# Side-chain swaps in a nanobody against a BTB domain-containing protein

The target is a BTB domain-containing protein from Rhizophagus irregularis: MYTGRVKDVLTDLEEWIDLLYGSSRFIIPFLIQKCEKSISKYVNNDNVEEITKIATDCGAEQLLRYCQKLESKNRDALYLLDI

The starting nanobody, numbered sequentially like the target: QVKLEESGGGLVQAGRSLRLSCAASEHIDSGYSVGWFRQAPGKERESVAVIGPLDGRPSYADSVKGRFTISRDNAKKTLYLQMNSLKPEDTAVYYCAAEDLFYDDGPSWGQGTQVTVSS

Here is the predicted structure of the unmutated complex.
Amino acid sequence: MYTGRVKDVLTDLEEWIDLLYGSSRFIIPFLIQKCEKSISKYVNNDNVEEITKIATDCGAEQLLRYCQKLESKNRDALYLLDI
Amino acid sequence: QVKLEESGGGLVQAGRSLRLSCAASEHIDSGYSVGWFRQAPGKERESVAVIGPLDGRPSYADSVKGRFTISRDNAKKTLYLQMNSLKPEDTAVYYCAAEDLFYDDGPSWGQGTQVTVSS
């Protein structure tokens, strides 16, 4: 069954990014927040710079802050849990 | 806020092994930083082992490298600390901690489990 699985087969990250651009353009805060959380699950060392730029372009402040935090803490995991 | 509960502590002879478990009240995904900390009497709490977000690569305090292994089972919502070749210096209250870095709500801590290593 292809129609129920298209998102699962290709890439969920690219689909969420497309939706983030759409929701930001139409200023739909609830949808922006859902996109930000979903995108955050895909952030890694290889794409964090690109996702930071996307978040900046879309005004996705929560995702932007998350990516900035990861970049600042990425090399020393022992500091990721602040007391 | 996720709720955390440690178990598996106890009294153990030096040279033996112990496995700590930390059960989480909800699913912990790759956006969390999770870890084990310990606090011996009269000392500050220190990091033992931490799994950072994203790739899940663990980091260890120098004092436990090669002896301790952190792991997690996302299906069971459980974080583990395998402690081999235990030493009296490992005696402490061990805490599990988790922070969802996306929401920046600060870490959640468990109540702690006592590990006592006798000579």
């Amino acid at each position: 069954m292809y129609t129920g699985r298209v998102k699962d087969v290709l890439t969920d990250l690219e689909e969420w990014i497309d939706l983030l651009y759409g929701s930001s353009r139409f200023i739909i805060p609830f949808l922006i927040q859902k996109c930000e959380k979903s995108i955050s699950k895909y952030v890694n060392n290889d794409n964090v710079e690109e996702i930071t730029k996307i978040a900046t372009d879309c005004g996705a402040e929560q995702l932007l802050r998350y990516c900035q935090k990861l970049e600042s803490k990425n090399r020393d995991a022992l500091y990721l849990l602040d007391i | 806020q996720v709720k955390l509960e440690e178990s598996g502590g106890g009294l153990v002879q030096a040279g033996r092994s112990l496995r700590l478990s930390c059960a989480a009240s909800e699913h912990i995904d790759s956006g969390y930083s999770v870890g084990w900390f310990r606090q011996a009497p009269g000392k500050e709490r220190e990091s033992v082992a931490v799994i950072g977000p994203l790739d899940g690569r663990p980091s260890y305090a120098d004092s436990v490298k090669g002896r301790f292994t952190i792991s997690r089972d996302n299906a069971k919502k459980t974080l583990y600390l395998q402690m081999n070749s235990l030493k009296p210096e490992d005696t402490a209250v061990y805490y599990c901690a988790a922070e969802d870095l996306f929401y920046d709500d600060g870490p959640s801590w468990g109540q702690g489990t006592q590990v006592t290593v006798s000579s």

All structures and binding effects here are computed predictions, not measurements.

## 1. Ser30→His + Phe102→Tyr

In CDR1, Ser30 hydrogen-bonds to the backbone of the target's Lys41. In CDR3, Phe102 lies against the target's Glu36, Lys37, Ser40, Gln62 and Tyr66.

The modelled interaction gets stronger, and this design becomes the reference. His30 rests against Lys41 and bonds to Val43's backbone. Tyr102 keeps most of the ring contacts, its hydroxyl bonds to Lys37's backbone, and its own backbone bonds to Gln62. Either swap could be responsible.

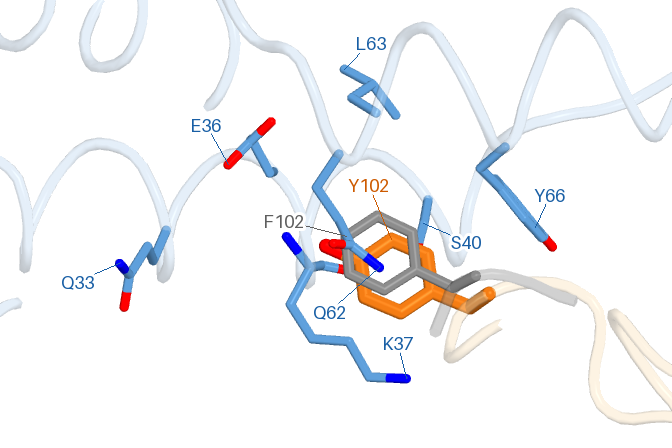
Phe102→Tyr near the target's Lys37, Ser40, Gln62 and Tyr66, with the old side chain gray, the new one orange and target residues blue. These views use one predicted model apiece and draw its polar contacts as dashes; a bond that most other predictions lack is treated as absent in the text.

## 2. Gly35→Asn + Gly52→Ser

Gly35 in CDR1 and Gly52 in CDR2 only graze the target's Leu81 and Leu80, respectively.

This design ranks higher, so both swaps carry forward. Ser52 hydrogen-bonds to the target's Asn74, while Asn35 finds no lasting partner. The nanobody shifts, bringing its Leu54 against the target's Val48 and Glu71. The new bond and the new position may both help.

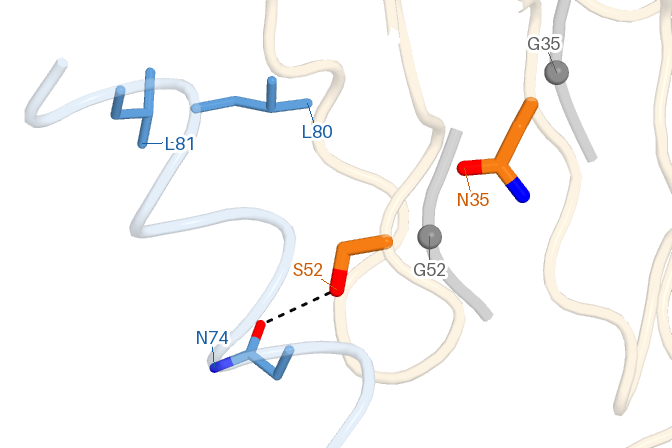
Gly52→Ser and Gly35→Asn with the target's Asn74, Leu80 and Leu81.

## 3. Pro53→Gln + Leu54→Thr

In CDR2, Pro53 touches the target's Leu70 and Lys73. Leu54 nestles among the target's Asn44, Asn45, Val48, Leu70, Glu71 and Asn74.

The pair is predicted to diminish binding sharply, and the reference stays. No reliable pose emerges. Losing proline's rigidity and leucine's nonpolar reach together probably undermines this loop's fit.

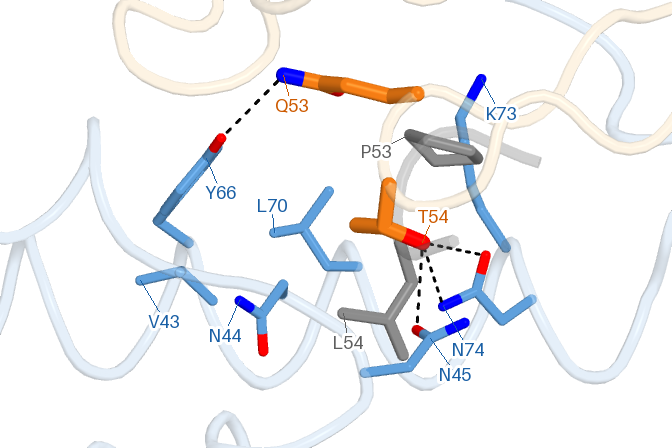
Pro53→Gln and Leu54→Thr near the target's Asn44, Leu70, Lys73 and Asn74.

## 4. Leu54→Val + Tyr102→Gly

Leu54 occupies the CDR2 site by the target's Val48 and Leu70, while Tyr102 spans the target's Lys37, Ser40, Gln62 and Tyr66.

The design ranks far lower and is dropped. Its position on the target is uncertain, plausibly because valine shortens one well-connected side chain and glycine removes the other.

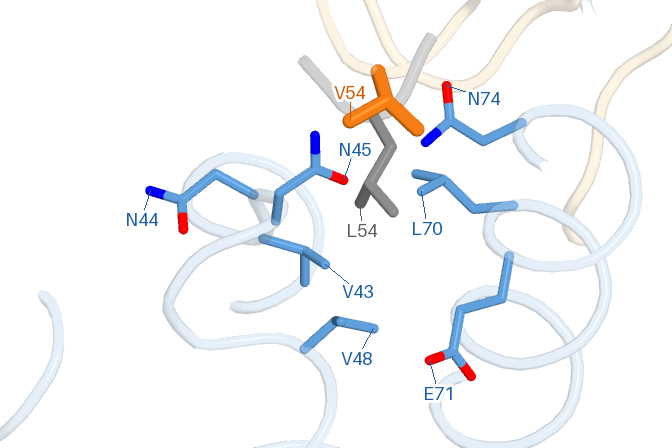
Leu54→Val beside the target's Val48, Leu70, Glu71 and Asn74.

## 5. Leu101→Ile + Tyr103→Pro

In CDR3, Leu101 sits against the target's Tyr66, Lys69 and Lys73. Tyr103 merely brushes the target's Lys37 and Gln62.

The modelled interaction gets much weaker, leaving the reference in place. There is no dependable pose to inspect, but isoleucine branches close to the backbone and proline restricts it, so either might distort the loop.

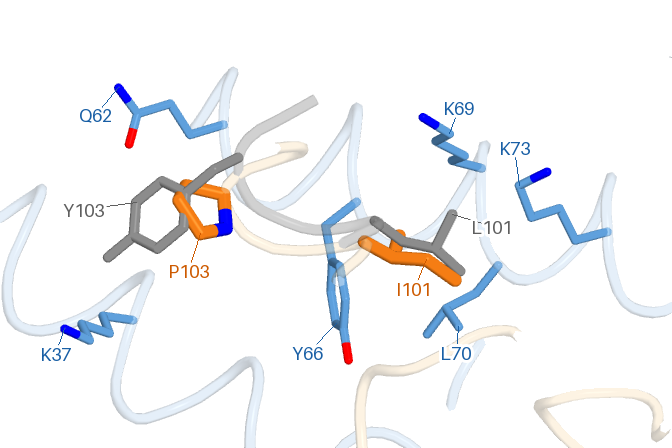
Leu101→Ile and Tyr103→Pro near the target's Gln62, Tyr66, Lys69 and Lys73.

## 6. Ser33→Leu + Tyr103→Ser

Ser33 in CDR1 touches the target's Lys73, and Tyr103 in CDR3 has only its glancing contacts with Lys37 and Gln62.

Together the swaps are predicted to boost binding, and both join the reference. Leu33 offers more nonpolar surface to Lys73's long hydrocarbon stem. Ser103's backbone bonds to the target's Lys69, perhaps because the smaller residue lets the loop settle. In CDR2, Leu54 gains a backbone bond to the target's Asn74, and Arg57 reaches the target's Leu78.

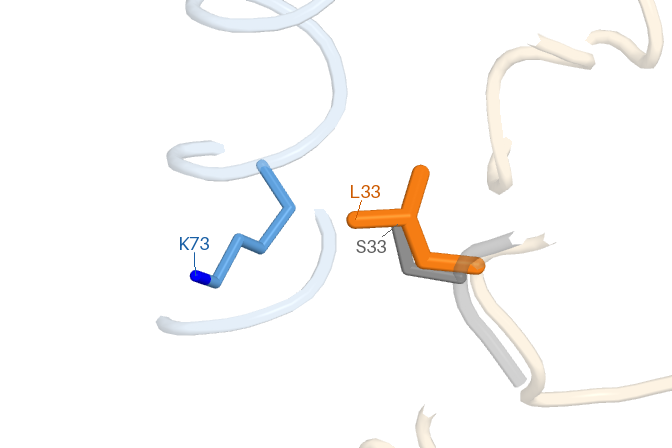
Ser33→Leu beside the target's Lys73.

## 7. Asp55→Tyr + Ser103→Pro

Asp55 in CDR2 skims the target's Asn45 and Asn74. Ser103 in CDR3 makes the backbone bond to the target's Lys69.

This one ranks far lower, so neither swap is kept. As with the earlier Pro103 design, no convincing pose forms. Proline may not suit this stretch of backbone, though the bulky Tyr55 could share the blame.

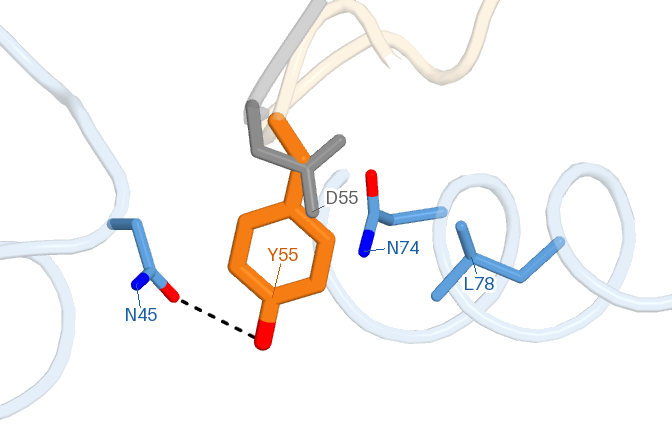
Asp55→Tyr near the target's Asn45, Asn74 and Leu78.

## 8. Pro53→Tyr + Glu99→Gln

Pro53 in CDR2 meets the target's Leu70, Lys73 and Asn74. Glu99 in CDR3 forms a salt bridge with that same lysine.

Predicted binding is greatly diminished, and the reference holds. The nanobody moves, leaving Tyr53 without stable contact and Gln99 against the target's Leu81. A large ring probably cannot fit in proline's place, and neutral glutamine cannot form the salt bridge.

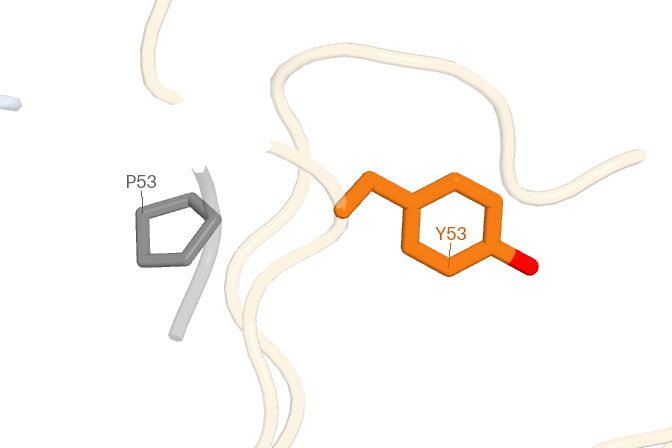
Pro53→Tyr with the old binder laid onto the new pose and no target residue close enough to draw.

## 9. Val50→Arg + Tyr102→Phe

Val50 in CDR2 touches the target's Ala77. Tyr102 in CDR3 bonds through its hydroxyl to the backbone of the target's Lys37.

The modelled interaction gets weaker, and the swaps are discarded. Arg50 bonds to the backbone of the target's Lys73 and Asp76, but the pose shifts and the nanobody's Glu99 loses its salt bridge. Phe102 keeps the ring contacts without the hydroxyl bond. These losses seem to outweigh arginine's additions.

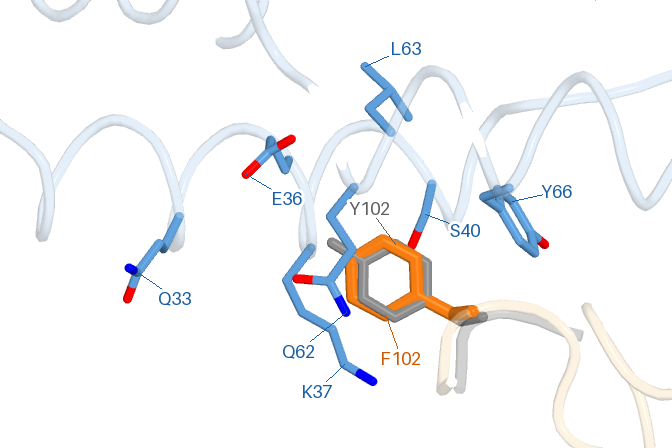
Tyr102→Phe among the target's Glu36, Lys37, Ser40, Gln62 and Tyr66.

## 10. Leu54→Tyr + Tyr102→Arg

Leu54 fits between the target's Asn44, Val48, Leu70, Glu71 and Asn74. Tyr102 covers the helical surface around the target's Lys37 and Tyr66.

Ranking far lower, the design is set aside. It cannot be placed with confidence. Tyrosine may be too large for the leucine site, and arginine would bring positive charge close to Lys37.

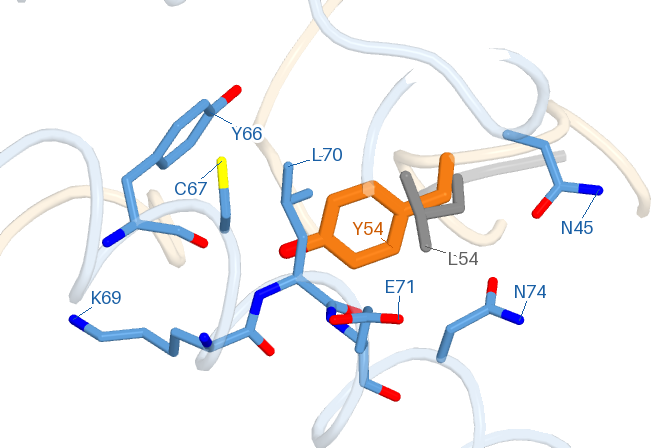
Leu54→Tyr laid onto the earlier design's pose, near the target's Leu70, Glu71 and Asn74.

## 11. Leu54→Met + Glu99→Gln

Leu54 holds CDR2 against the target's Val48 and Leu70, and Glu99 in CDR3 pairs with the target's Lys73.

The swaps are predicted to diminish binding and are not kept. Met54 preserves leucine's contacts and adds the target's Asn45, whereas Gln99 hardly reaches Lys73. The missing salt bridge is the likelier cause, although methionine's flexibility could also cost something.

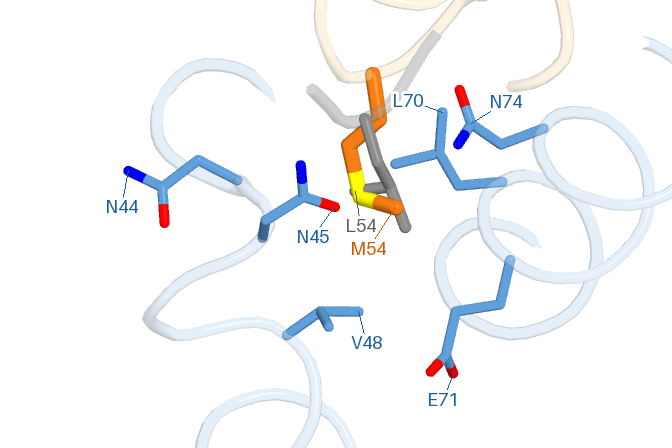
Leu54→Met among the target's Asn44, Asn45, Val48, Leu70, Glu71 and Asn74.

## 12. Gly31→Ile + Leu101→Glu

Gly31 in CDR1 grazes the target's Tyr66. Leu101 in CDR3 lies along the target's Tyr66, Lys69, Leu70 and Lys73, with a backbone bond to Lys69.

The modelled interaction becomes much weaker, so the reference remains. The pose shifts, Ile31 makes no lasting contact, and Glu101 retains only the backbone bond. Despite the lysines, this patch appears to prefer a nonpolar side chain to a negative one.

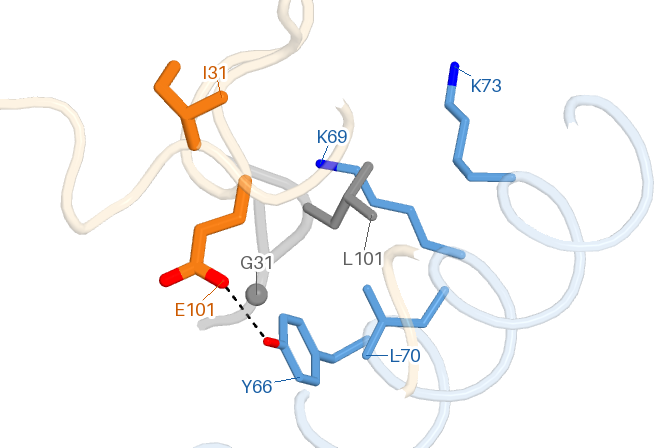
Leu101→Glu and Gly31→Ile with the target's Tyr66, Lys69, Leu70 and Lys73.

## 13. Asn35→Gly + Ser103→Tyr

Asn35 in CDR1 has no consistent target partner, while Ser103 in CDR3 bonds through its backbone to the target's Lys69.

This return to two starting residues ranks lower and is dropped. Gly35 stays clear of the target. Tyr103 only brushes the target's Lys37 and Gln62, and both it and the nanobody's Leu101 lack the backbone bond to Lys69. That suggests serine suits the loop better, though Asn35 could matter indirectly.

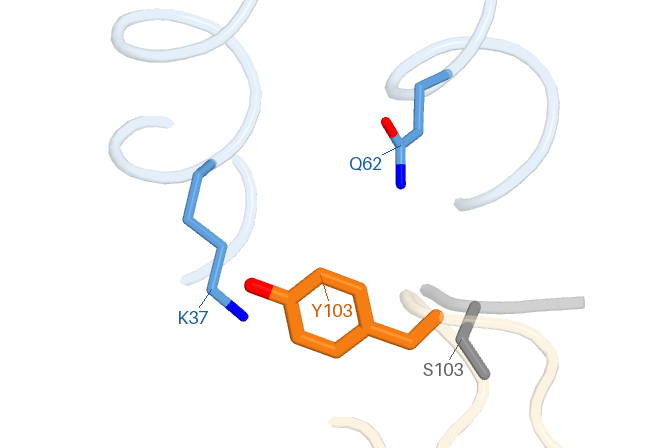
Ser103→Tyr near the target's Lys37 and Gln62.

## 14. Leu33→Phe + Ser52→Tyr

Leu33 in CDR1 leans on the target's Lys73, and Ser52 in CDR2 hydrogen-bonds to the target's Asn74.

The modelled interaction weakens greatly, and neither ring is retained. Phe33 touches Lys73 and the target's Leu80, while Tyr52 contacts Asn74 without the hydrogen bond. The lost bond and possible crowding may contribute, but the contacts do not fully explain so large a drop.

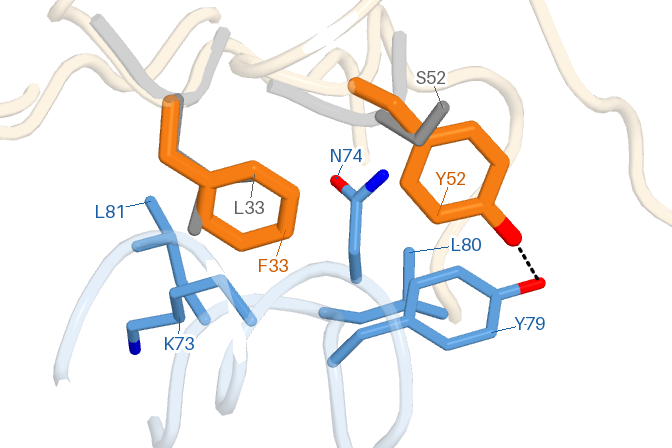
Leu33→Phe and Ser52→Tyr near the target's Lys73, Asn74 and Leu80.

## 15. Arg57→Met + Ser59→Met

In CDR2, Arg57 rests against the target's Leu78, while Ser59 just skims Leu78 and neighbouring Ala77.

Predicted binding is essentially unchanged, and the reference stays. Met57 loses touch with the target as Met59 takes over the Leu78 contact. Small gains and losses elsewhere appear to cancel, suggesting a tolerant edge of the interface.

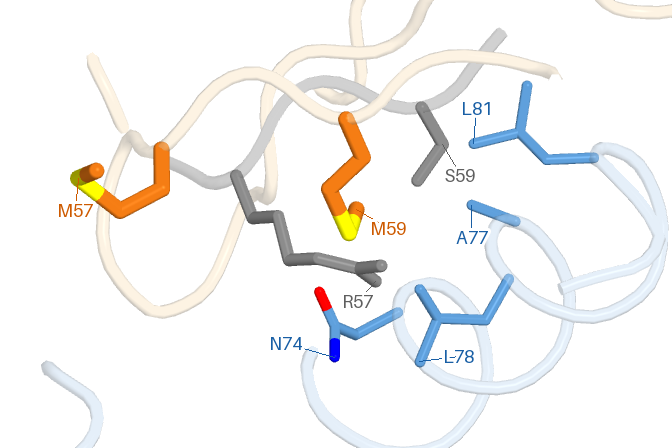
Arg57→Met and Ser59→Met near the target's Ala77 and Leu78.

## 16. Leu33→Ser + Tyr102→Phe

Leu33 in CDR1 covers the target's Lys73, and Tyr102 in CDR3 bonds to the backbone of the target's Lys37.

The design ranks lower, so both reversions are dropped. Ser33 scarcely reaches Lys73, Phe102 lacks the hydroxyl bond, and CDR2 loses contacts with the target's Asn74 and Leu78. Leucine's bulk and tyrosine's hydroxyl may both be useful, but their effects cannot be separated here.

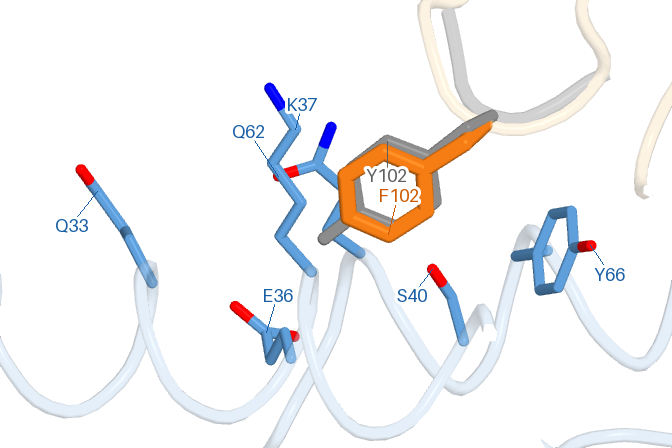
Tyr102→Phe beside the target's Lys37, Ser40, Gln62 and Tyr66.

## 17. Leu33→Tyr + Leu101→Ser

Leu33 in CDR1 and Leu101 in CDR3 both touch the target's Lys73, with Leu101 also covering Tyr66, Lys69 and Leu70.

These swaps are predicted to diminish binding severely and are left behind. Tyr33 keeps Lys73 and reaches the target's Tyr79. Ser101 retains Tyr66, Leu70 and the backbone bond to Lys69, but no longer lies against either lysine. Lost nonpolar surface is a likely cause, and Tyr33's size may add to it.

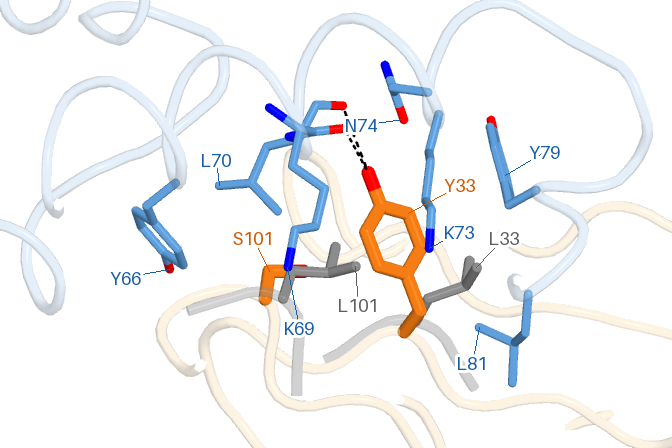
Leu101→Ser and Leu33→Tyr near the target's Tyr66, Lys69, Lys73 and Tyr79.

## What this target wants

The best design overall is design 6, carrying Ser30→His + Ser33→Leu + Gly35→Asn + Gly52→Ser + Phe102→Tyr + Tyr103→Ser. It ranks far higher than the start, with moderate confidence in its predicted interface.

Its sequence is: QVKLEESGGGLVQAGRSLRLSCAASEHIDHGYLVNWFRQAPGKERESVAVISPLDGRPSYADSVKGRFTISRDNAKKTLYLQMNSLKPEDTAVYYCAAEDLYSDDGPSWGQGTQVTVSS

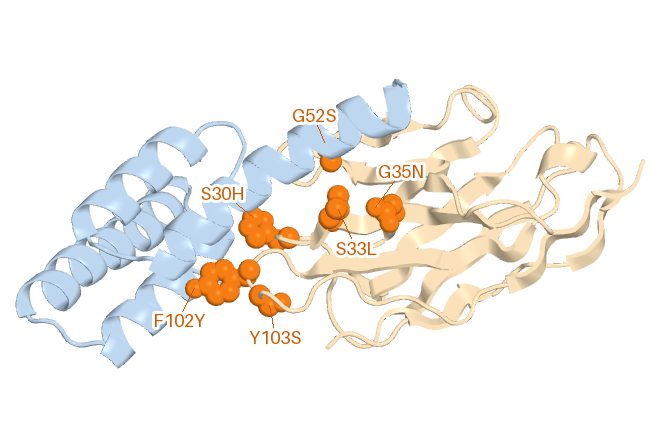
The final complex, with the target pale blue, the nanobody pale orange and side chains that differ from the start as orange spheres.

The predictions favor medium-sized nonpolar side chains along the target's helix from Tyr66 to Asn74. The nanobody's Leu54 fits by the target's Val48 and Leu70, with compact Pro53 beside it, while Leu101 and Leu33 cover the lysine stems. At position 102, they favor an aromatic ring with a hydroxyl that reaches the backbone of the target's Lys37.

Polar contacts complete the modelled fit. The nanobody's Glu99 and Asp104 pair with the target's Lys73 and Lys69, respectively. Small Ser52 bonds to the target's Asn74, Ser103 bonds through its backbone to Lys69, and His30 bonds to the backbone of the target's Ser40 and Lys41. Nanobody positions 57 and 59 look more forgiving.

Because swaps came in pairs, each preference is an inference. Still, the predictions argue against large rings at nanobody positions 33 and 52 to 54, shorter side chains at 54, polar ones at 101, losing the ring at 102, proline at 103, and removing the charge at 99.